# Side-chain requirements of a minibinder against a DUF4336 protein

The surface that the binder covers on its target, a DUF4336 domain-containing protein from Pseudomonadota, consists of largely hydrophobic β-strands bordered by loops bearing aromatic and polar side chains. The 65-residue minibinder meets it with two helices, two strands and their connecting loops. All structures and effects on binding described here are computed rather than measured, and may be mistaken.

Target sequence: MGASLYDPINVYKCQGPDIGVVDGPFEYLTIAGVKLPLPFTTRMTVVRLSNDDLFVHSPIKFAATLAEELRNLGRIRHLVSPNQFHYAHIGEWSKVFPEAITWASPRVRQRALARHADVTFTRDLEIKPPEAWRQDIDQMLFPGGYFKEFIFFH

Starting binder: MTKKEIKEARKAVKKFAKEVRKKHSKNPEEQRFIVQRPKTGESFVIKAFGKTNDEIADMIMDIIL

Predicted structure:
């Protein structure tokens, strides 16, 4: 009890049929290139869709061993930023998987540009789920407020 | 967010939970919500089975706000 929630990192941890989480390394908030001493946990959620594409929610820092593990699970196709804050690693993954679609939540493109992030978003999340995962995942945009968070259901 | 906006958001979240759980009622033990805490990036997979829609709404509101 009380075992580290983060061990092991970069390993798929099953949460149910066709859904799991991957814990990533601790990360630190960086402002103007300066790392602050405020560590954050990272975690992505992976859903294998009925067509064997992977829906990757809030990708963590890229690791080649993790990418290989995910390739054995399915095709890395959807890299999703569920809110304007947690987009930092999508560019890393999209460079290795150039056929993957990068999905932007509201305001994330503007925030990424302002922060000089090396990421390109090819599609935008909309209120309705796209055809790509409509049969597997439902979604809603959390109404109101600054955060503009997408909630997903599998 | 104002108190009114929070109340309306919770109502919308509860409605969403009710609608999607009903739509996919064949496999209730497999139902999962995926939610991220925007302030920290902490992600949660919520098992829906065995919870009321009020409990699910409260959990999601606590994560987002």
């Amino acid at each position: 009890m009380g075992a580290s929630l983060y061990d092991p990192i970069n390993v798929y941890k099953c949460q149910g049929p066709d859904i799991g989480v991957v814990d990533g390394p601790f990360e630190y908030l960086t402002i103007a290139g300066v790392k602050l001493p405020l560590p954050f946990t990272t975690r992505m959620t992976v859903v294998r869709l009925s067509n064997d594409d992977l829906f990757v929610h809030s990708p963590i820092k890229f690791a080649a061993t993790l990418a290989e593990e995910l390739r054995n699970l399915g095709r890395i196709r959807h890299l999703v930023s569920p809110n304007q804050f947690h987009y930092a690693h999508i560019g890393e993954w999209s460079k290795v998987f150039p056929e993957a679609i990068t999905w932007a939540s509201p305001r994330v493109r503007q925030r990424a540009l302002a922060r000089h992030a090396d990421v390109t978003f090819t599609r935008d999340l909309e209120i309705k789920p796209p055809e790509a995962w409509r049969q597997d995942i439902d979604q809603m945009l959390f109404p109101g407020g600054y955060f503009k968070e997408f909630i997903f259901f599998h | 967010m104002t108190k009114k906006e929070i109340k309306e958001a919770r109502k919308a979240v509860k409605k969403f939970a009710k609608e999607v759980r009903k739509k996919h009622s064949k496999n209730p033990e497999e139902q999962r919500f995926i939610v991220q805490r925007p302030k920290t990036g902490e992600s949660f997979v919520i098992k829906a089975f065995g919870k009321t829609n009020d409990e699910i709404a409260d959990m999601i509101m606590d994560i987002i706000l």

Each variant is built on the incumbent, the best design so far, and compared with it. Replacements always refer to binder residues.

## The first strand and its adjoining loop

Gln36→Glu alters a first-strand residue that hydrogen-bonds to target Ser58 and Asn83 and rests against His86. The replacement is predicted to improve binding and is carried forward. The glutamate keeps the bond to target Asn83 and a backbone bond to Glu149, and now lies against Pro82. A carboxylate may be a better hydrogen-bond acceptor here, although it sits near the like charge of target Glu149, so the explanation is incomplete.

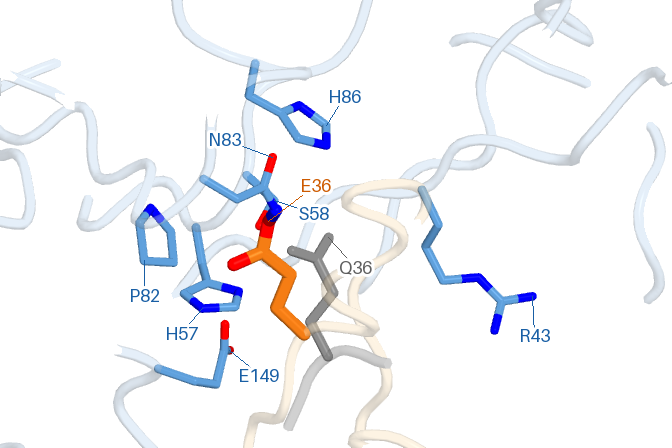
Gln36→Glu, with the old side chain in gray, the new one in orange and target residues, including Ser58, Asn83 and Glu149, in blue. Dashes in these pictures mark polar contacts in a single prediction; the description keeps to bonds found in a majority of the models.

On the same strand, Ile34→Ser replaces a side chain nestled among target Ile19, Thr45, His57 and Phe152. The modelled interface deteriorates. Serine preserves the backbone pairing with target Phe152 and adds a hydrogen bond to His154, but this apparently cannot repay the lost hydrophobic packing.

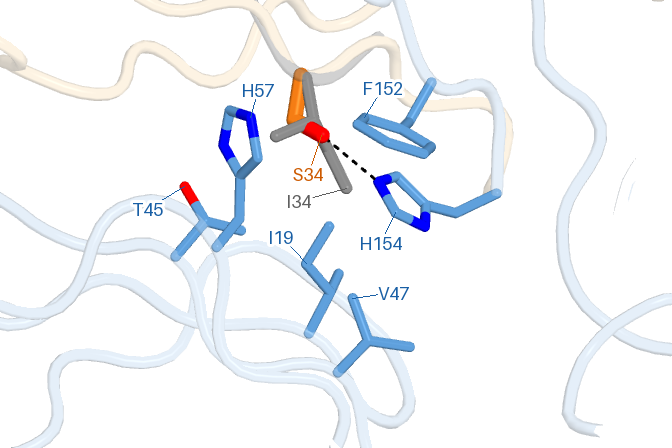
Ile34→Ser beside target Ile19, Thr45, His57, Phe152 and His154.

Ile34→Trp + Lys47→Leu enlarges that same isoleucine and changes a second-strand lysine with no lasting target contact. The result is a predicted loss. Tryptophan retains the old partners and reaches others, including target Val47, Phe55 and Ile137, while the leucine stays out of the interface. The indole may be too bulky for the pocket, though its effect cannot be separated from that of removing the lysine.

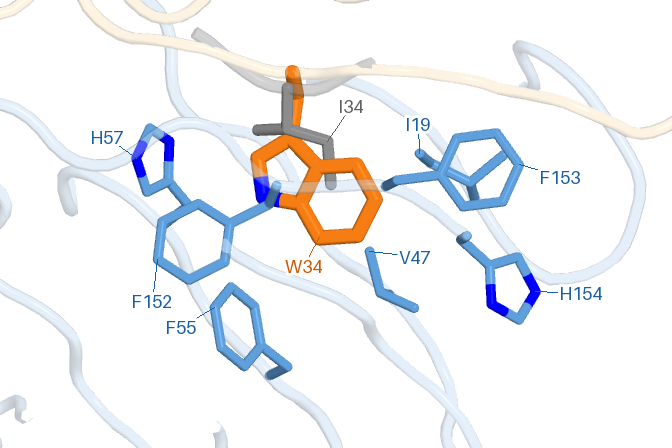
Ile34→Trp among target Ile19, Val47, Phe55, His57 and Phe152.

In the following loop, Thr40→Ser trims a residue that leans on target Phe40. The change is predicted to be tolerated, without advantage, and the incumbent stays. Serine maintains the contact and adds a backbone hydrogen bond to target His86, which suggests that the threonine methyl group contributes little.

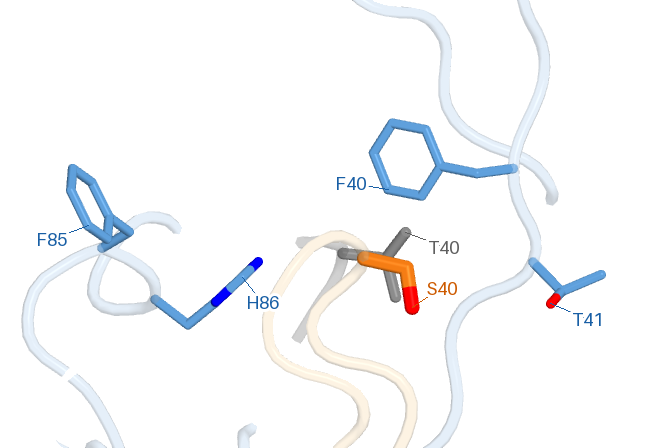
Thr40→Ser near target Phe40, Thr41, Phe85 and His86.

## The second strand and the helices

Ser43→Asp + Met61→Phe changes a second-strand serine, which pairs with the backbone of target Arg43 and hydrogen-bonds to Thr45 and His57, and a second-helix methionine touching target Phe142. Together they are expected to hurt. Aspartate keeps those bonds and adds others, and phenylalanine still meets target Phe142, but binder Met1 and Ala12 lose contacts with that loop. Partly burying a charge may cost more than the added bonds return, or the larger ring may disturb helix packing.

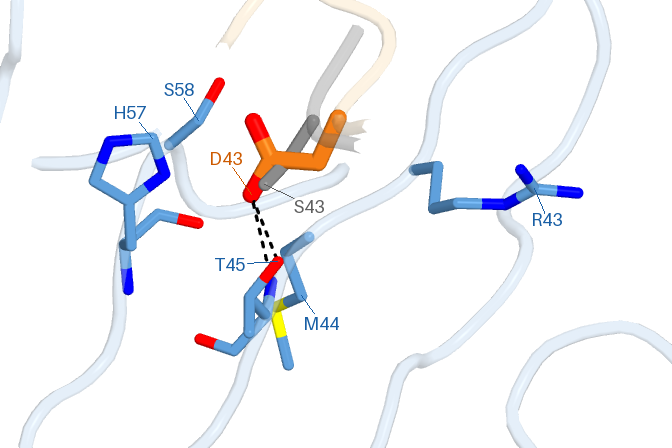
Ser43→Asp with target Arg43, Met44, Thr45 and His57.

Phe16→Trp + Ile64→Leu involves both helices. The phenylalanine lies across target Asp138, Gln139, Met140, Ile151 and Phe153, and the isoleucine against target Phe142, Glu149 and Ile151. The modelled interface improves, and both replacements enter the incumbent. Tryptophan covers much the same patch, extends to target Phe152 and hydrogen-bonds to the backbone of Gln139, while leucine keeps its predecessor's partners. Binder Glu36 also gains a bond to target His86. The indole NH, a donor that phenylalanine lacks, is a plausible cause, but neither replacement is tested alone.

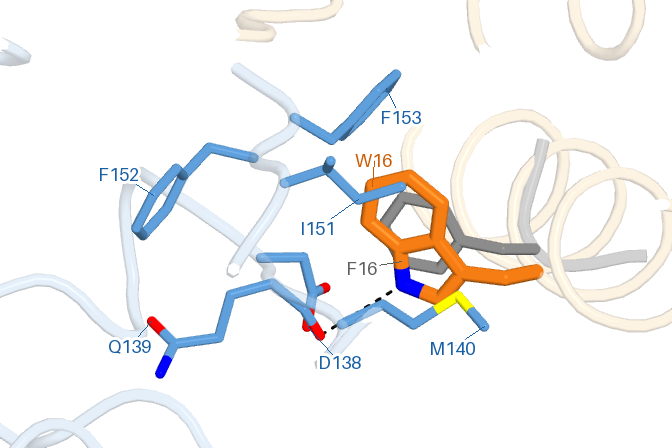
Phe16→Trp against target Gln139, Met140, Ile151, Phe152 and Phe153.

Ser43→Asp + Leu64→Phe revisits the serine bonded to target Thr45 and His57, now together with the leucine beside target Phe142, Glu149 and Ile151. The predicted loss is large. Both new residues keep the old partners, but binder Glu36 loses its backbone bond to target Glu149. Aspartate is common to two unfavorable variants, which is consistent with a penalty for burying its charge, and crowding by the phenylalanine may add to it.

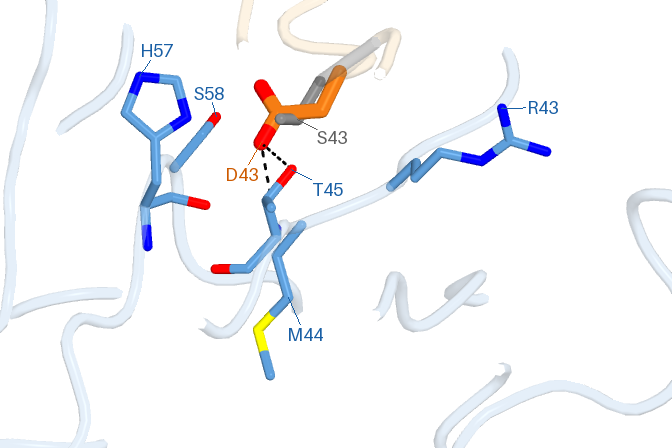
Ser43→Asp amid target Arg43, Met44, Thr45, His57 and Ser58.

Val20→Ile + Val45→Thr replaces a first-helix valine touching target Asp138 and Phe153 and a second-strand valine touching target Ile19, Val21 and Thr45. This variant is predicted to impair binding. Isoleucine finds no new partners, and threonine retains only target Thr45. A hydroxyl in place of a methyl probably suits the aliphatic patch poorly, although the isoleucine may share responsibility.

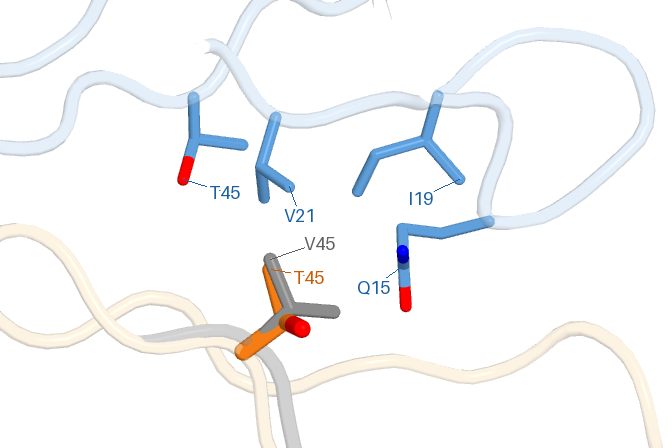
Val45→Thr opposite target Gln15, Ile19, Val21 and Thr45.

Ile34→Ser + Val45→Ala shortens a residue on each strand, both of which contact target Ile19 and Thr45. The pair is predicted to be damaging. Serine touches target His57 and bonds to His154, while alanine only grazes Val21 and Thr45, and the binder loop loses backbone bonds to target His86. Neither new side chain reaches target Ile19, again suggesting a need for hydrophobic cover.

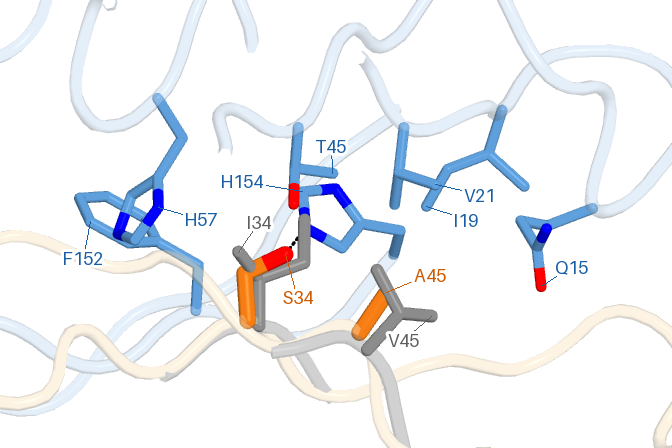
Ile34→Ser + Val45→Ala with target Ile19, Val21, Thr45, His57 and His154.

## Contacts with the target's loops

In Ala12→Tyr + Glu36→Met, the first-helix alanine scarcely reaches target Met140, whereas the glutamate hydrogen-bonds to target Ser58, Asn83 and His86. A predicted loss follows. Tyrosine settles against target Met140 and Pro143, and methionine occupies the glutamate's site without its side-chain hydrogen bonds. Leaving those polar partners unsatisfied is the likeliest cost, though the tyrosine's effect is not isolated.

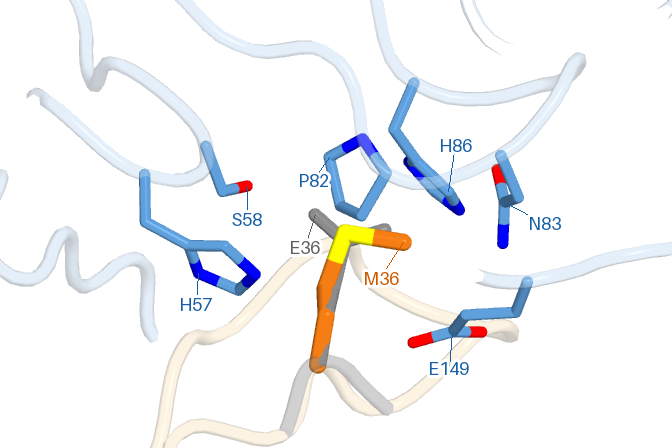
Glu36→Met among target Ser58, Pro82, Asn83, His86 and Glu149.

Ala9→Trp + Glu30→Leu changes a first-helix alanine facing target Phe142 and a loop glutamate resting on target Pro17. The modelled interface deteriorates sharply. Tryptophan spreads over target Met140, Phe142 and Pro143, and leucine remains on Pro17, while binder Glu36 loses its backbone bond to target Glu149. So large a ring may displace a closely fitting helix, and removing the loop's charge may also matter.

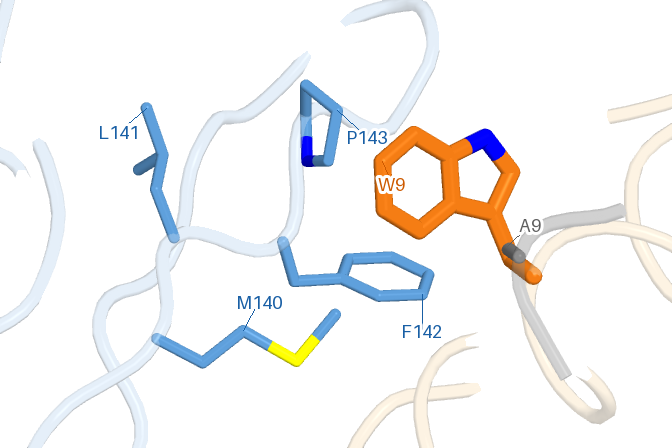
Ala9→Trp next to target Met140, Leu141, Phe142 and Pro143.

## Around target Phe153 and the interface rim

Gln31→Tyr + Leu65→Ile alters a loop residue lying on target Phe153 and the C-terminal residue, which lies on target Phe142. The combination is expected to hurt. Both contacts persist, and tyrosine also reaches target His154. Farther away, however, binder Glu36, Thr40 and Glu42 lose interactions with target Glu149, Phe40 and Thr41, respectively. The local contacts offer no clear explanation.

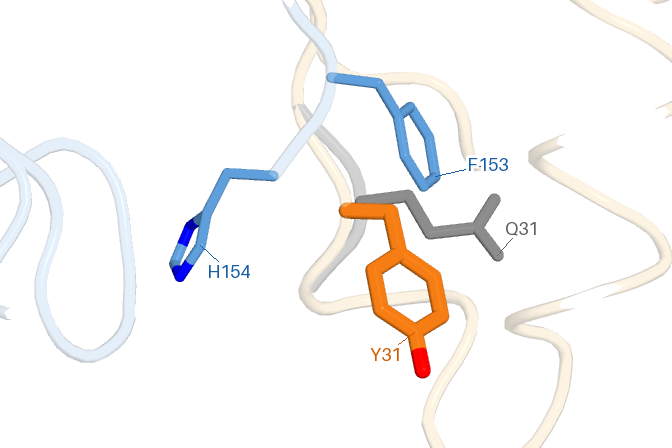
Gln31→Tyr alongside target Phe153 and His154.

Ala17→Val enlarges a first-helix residue that makes no persistent target contact. It is predicted to impair binding. Valine also stays clear of the target, and the same distant interactions disappear as in the preceding variant. Any effect is presumably indirect, perhaps because β-branched valine suits a helix less well than alanine.

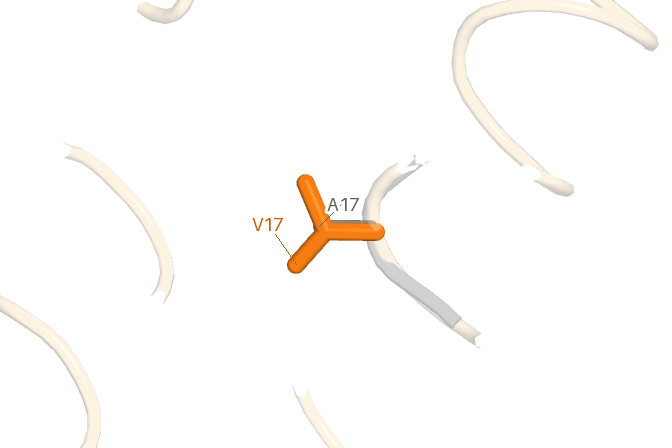
Ala17→Val, with no target residue near enough to be drawn.

Glu30→Lys reverses the charge of the loop residue beside target Pro17. The modelled interface deteriorates, although lysine keeps that contact. Those distant interactions lapse again, while binder Ser43 and Val45 gain contacts. Since the variant carrying leucine here also fares poorly, an acidic residue may be preferred, but the contacts do not show why.

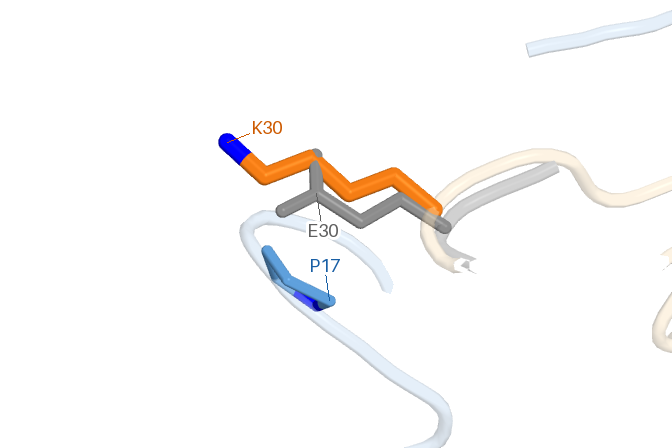
Glu30→Lys beside target Pro17.

Phe33→Ile removes a first-strand ring that sits against target Phe153. This too is predicted to be damaging. Isoleucine still touches that residue, but binder Glu36 and Pro38 lose backbone bonds to target Glu149 and His86, respectively. Aromatic packing may seat the strand better than a branched aliphatic side chain does.

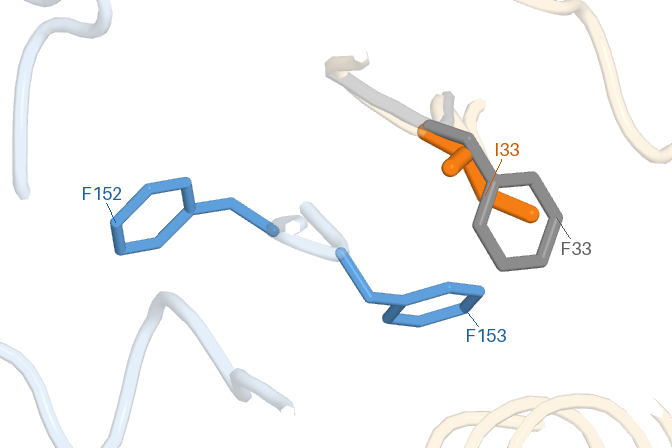
Phe33→Ile with target Phe152 and Phe153.

Ser25→Ala + Asn27→Lys changes the loop after the first helix, where neither residue steadily engages the target. The pair yields a predicted gain and joins the incumbent. Neither new side chain forms a stable contact, but binder Ser43 gains a backbone bond to target Arg43, and binder Val45 reaches target Gln15. The distant interactions of binder Glu36, Thr40 and Glu42 vanish here too. Because the same shifts accompany Glu30→Lys, they cannot explain the outcome, which may instead reflect the loop's own conformation.

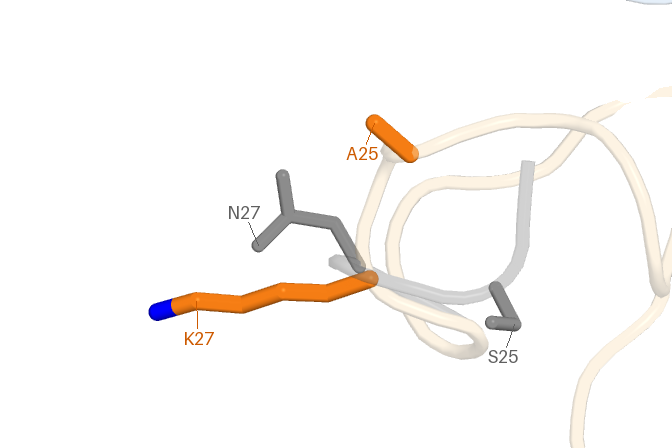
Ser25→Ala + Asn27→Lys, with the old binder overlaid on the new pose and no target residue close enough to be drawn.

Lys23→Arg + Glu42→Leu replaces a first-helix lysine, salt-bridged to target Asp138, and a second-strand glutamate that only brushes target Tyr6 and Thr41. Predicted binding is essentially unchanged, so the incumbent stands. Arginine preserves the salt bridge and leucine meets target Arg43. Conserving one charge and altering a marginal contact plausibly makes little difference.

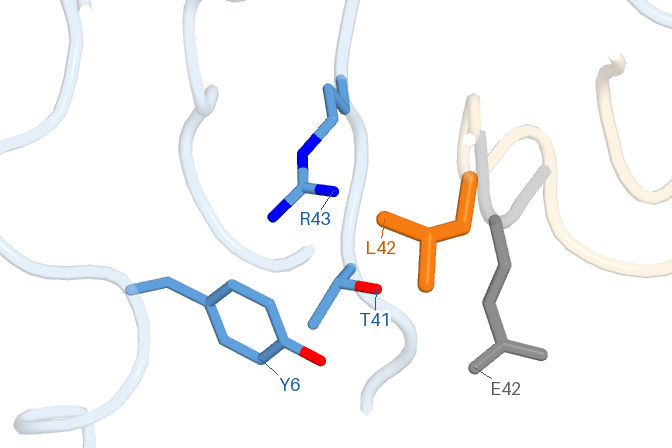
Glu42→Leu near target Tyr6, Thr41 and Arg43.

## The interface as a whole

The best design carries Gln36→Glu + Phe16→Trp + Ile64→Leu + Ser25→Ala + Asn27→Lys. It represents a large predicted gain over the start, and its interface is modelled with confidence.

Final binder: MTKKEIKEARKAVKKWAKEVRKKHAKKPEEQRFIVERPKTGESFVIKAFGKTNDEIADMIMDILL

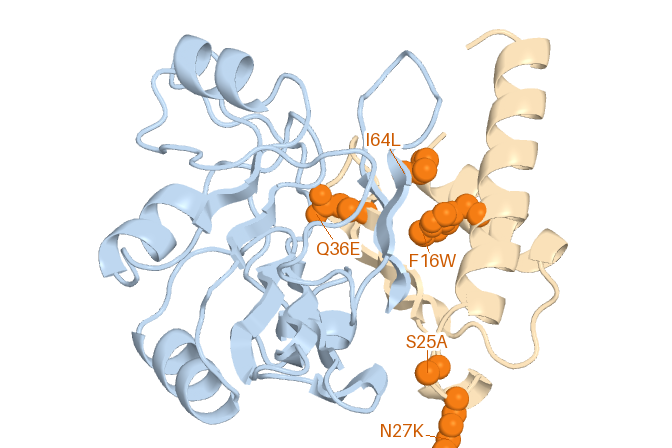
The final complex, with the target in pale blue, the binder in pale orange and side chains that differ from the start as orange spheres.

The predictions favor a first strand that pairs with the backbone of target Phe152 and His154. It should carry an aromatic residue at binder position 33, isoleucine at 34 to fill the pocket by target Ile19, and glutamate at 36 to hydrogen-bond with target Ser58, Asn83 and His86. On the binder's second strand, neutral Ser43 and hydrophobic Val45 are preferred.

On the helices, the favored arrangement places binder Trp16 across target Met140 and Phe153, bonded to the backbone of Gln139. Small binder Ala9 and nonaromatic Met61, Leu64 and Leu65 surround target Phe142, and a positive charge at binder position 23 faces target Asp138. The binder's loops fare best with Ala25, Lys27 and Glu30, and accept either threonine or serine at 40.

Many of these preferences rest on paired replacements and remain tentative. With that caution, the predictions argue against polar or undersized residues at binder positions 34 and 45, aspartate at 43, methionine at 36, valine at 17, and bulky rings at 9, 34 or 64, even where such side chains touch more of the target.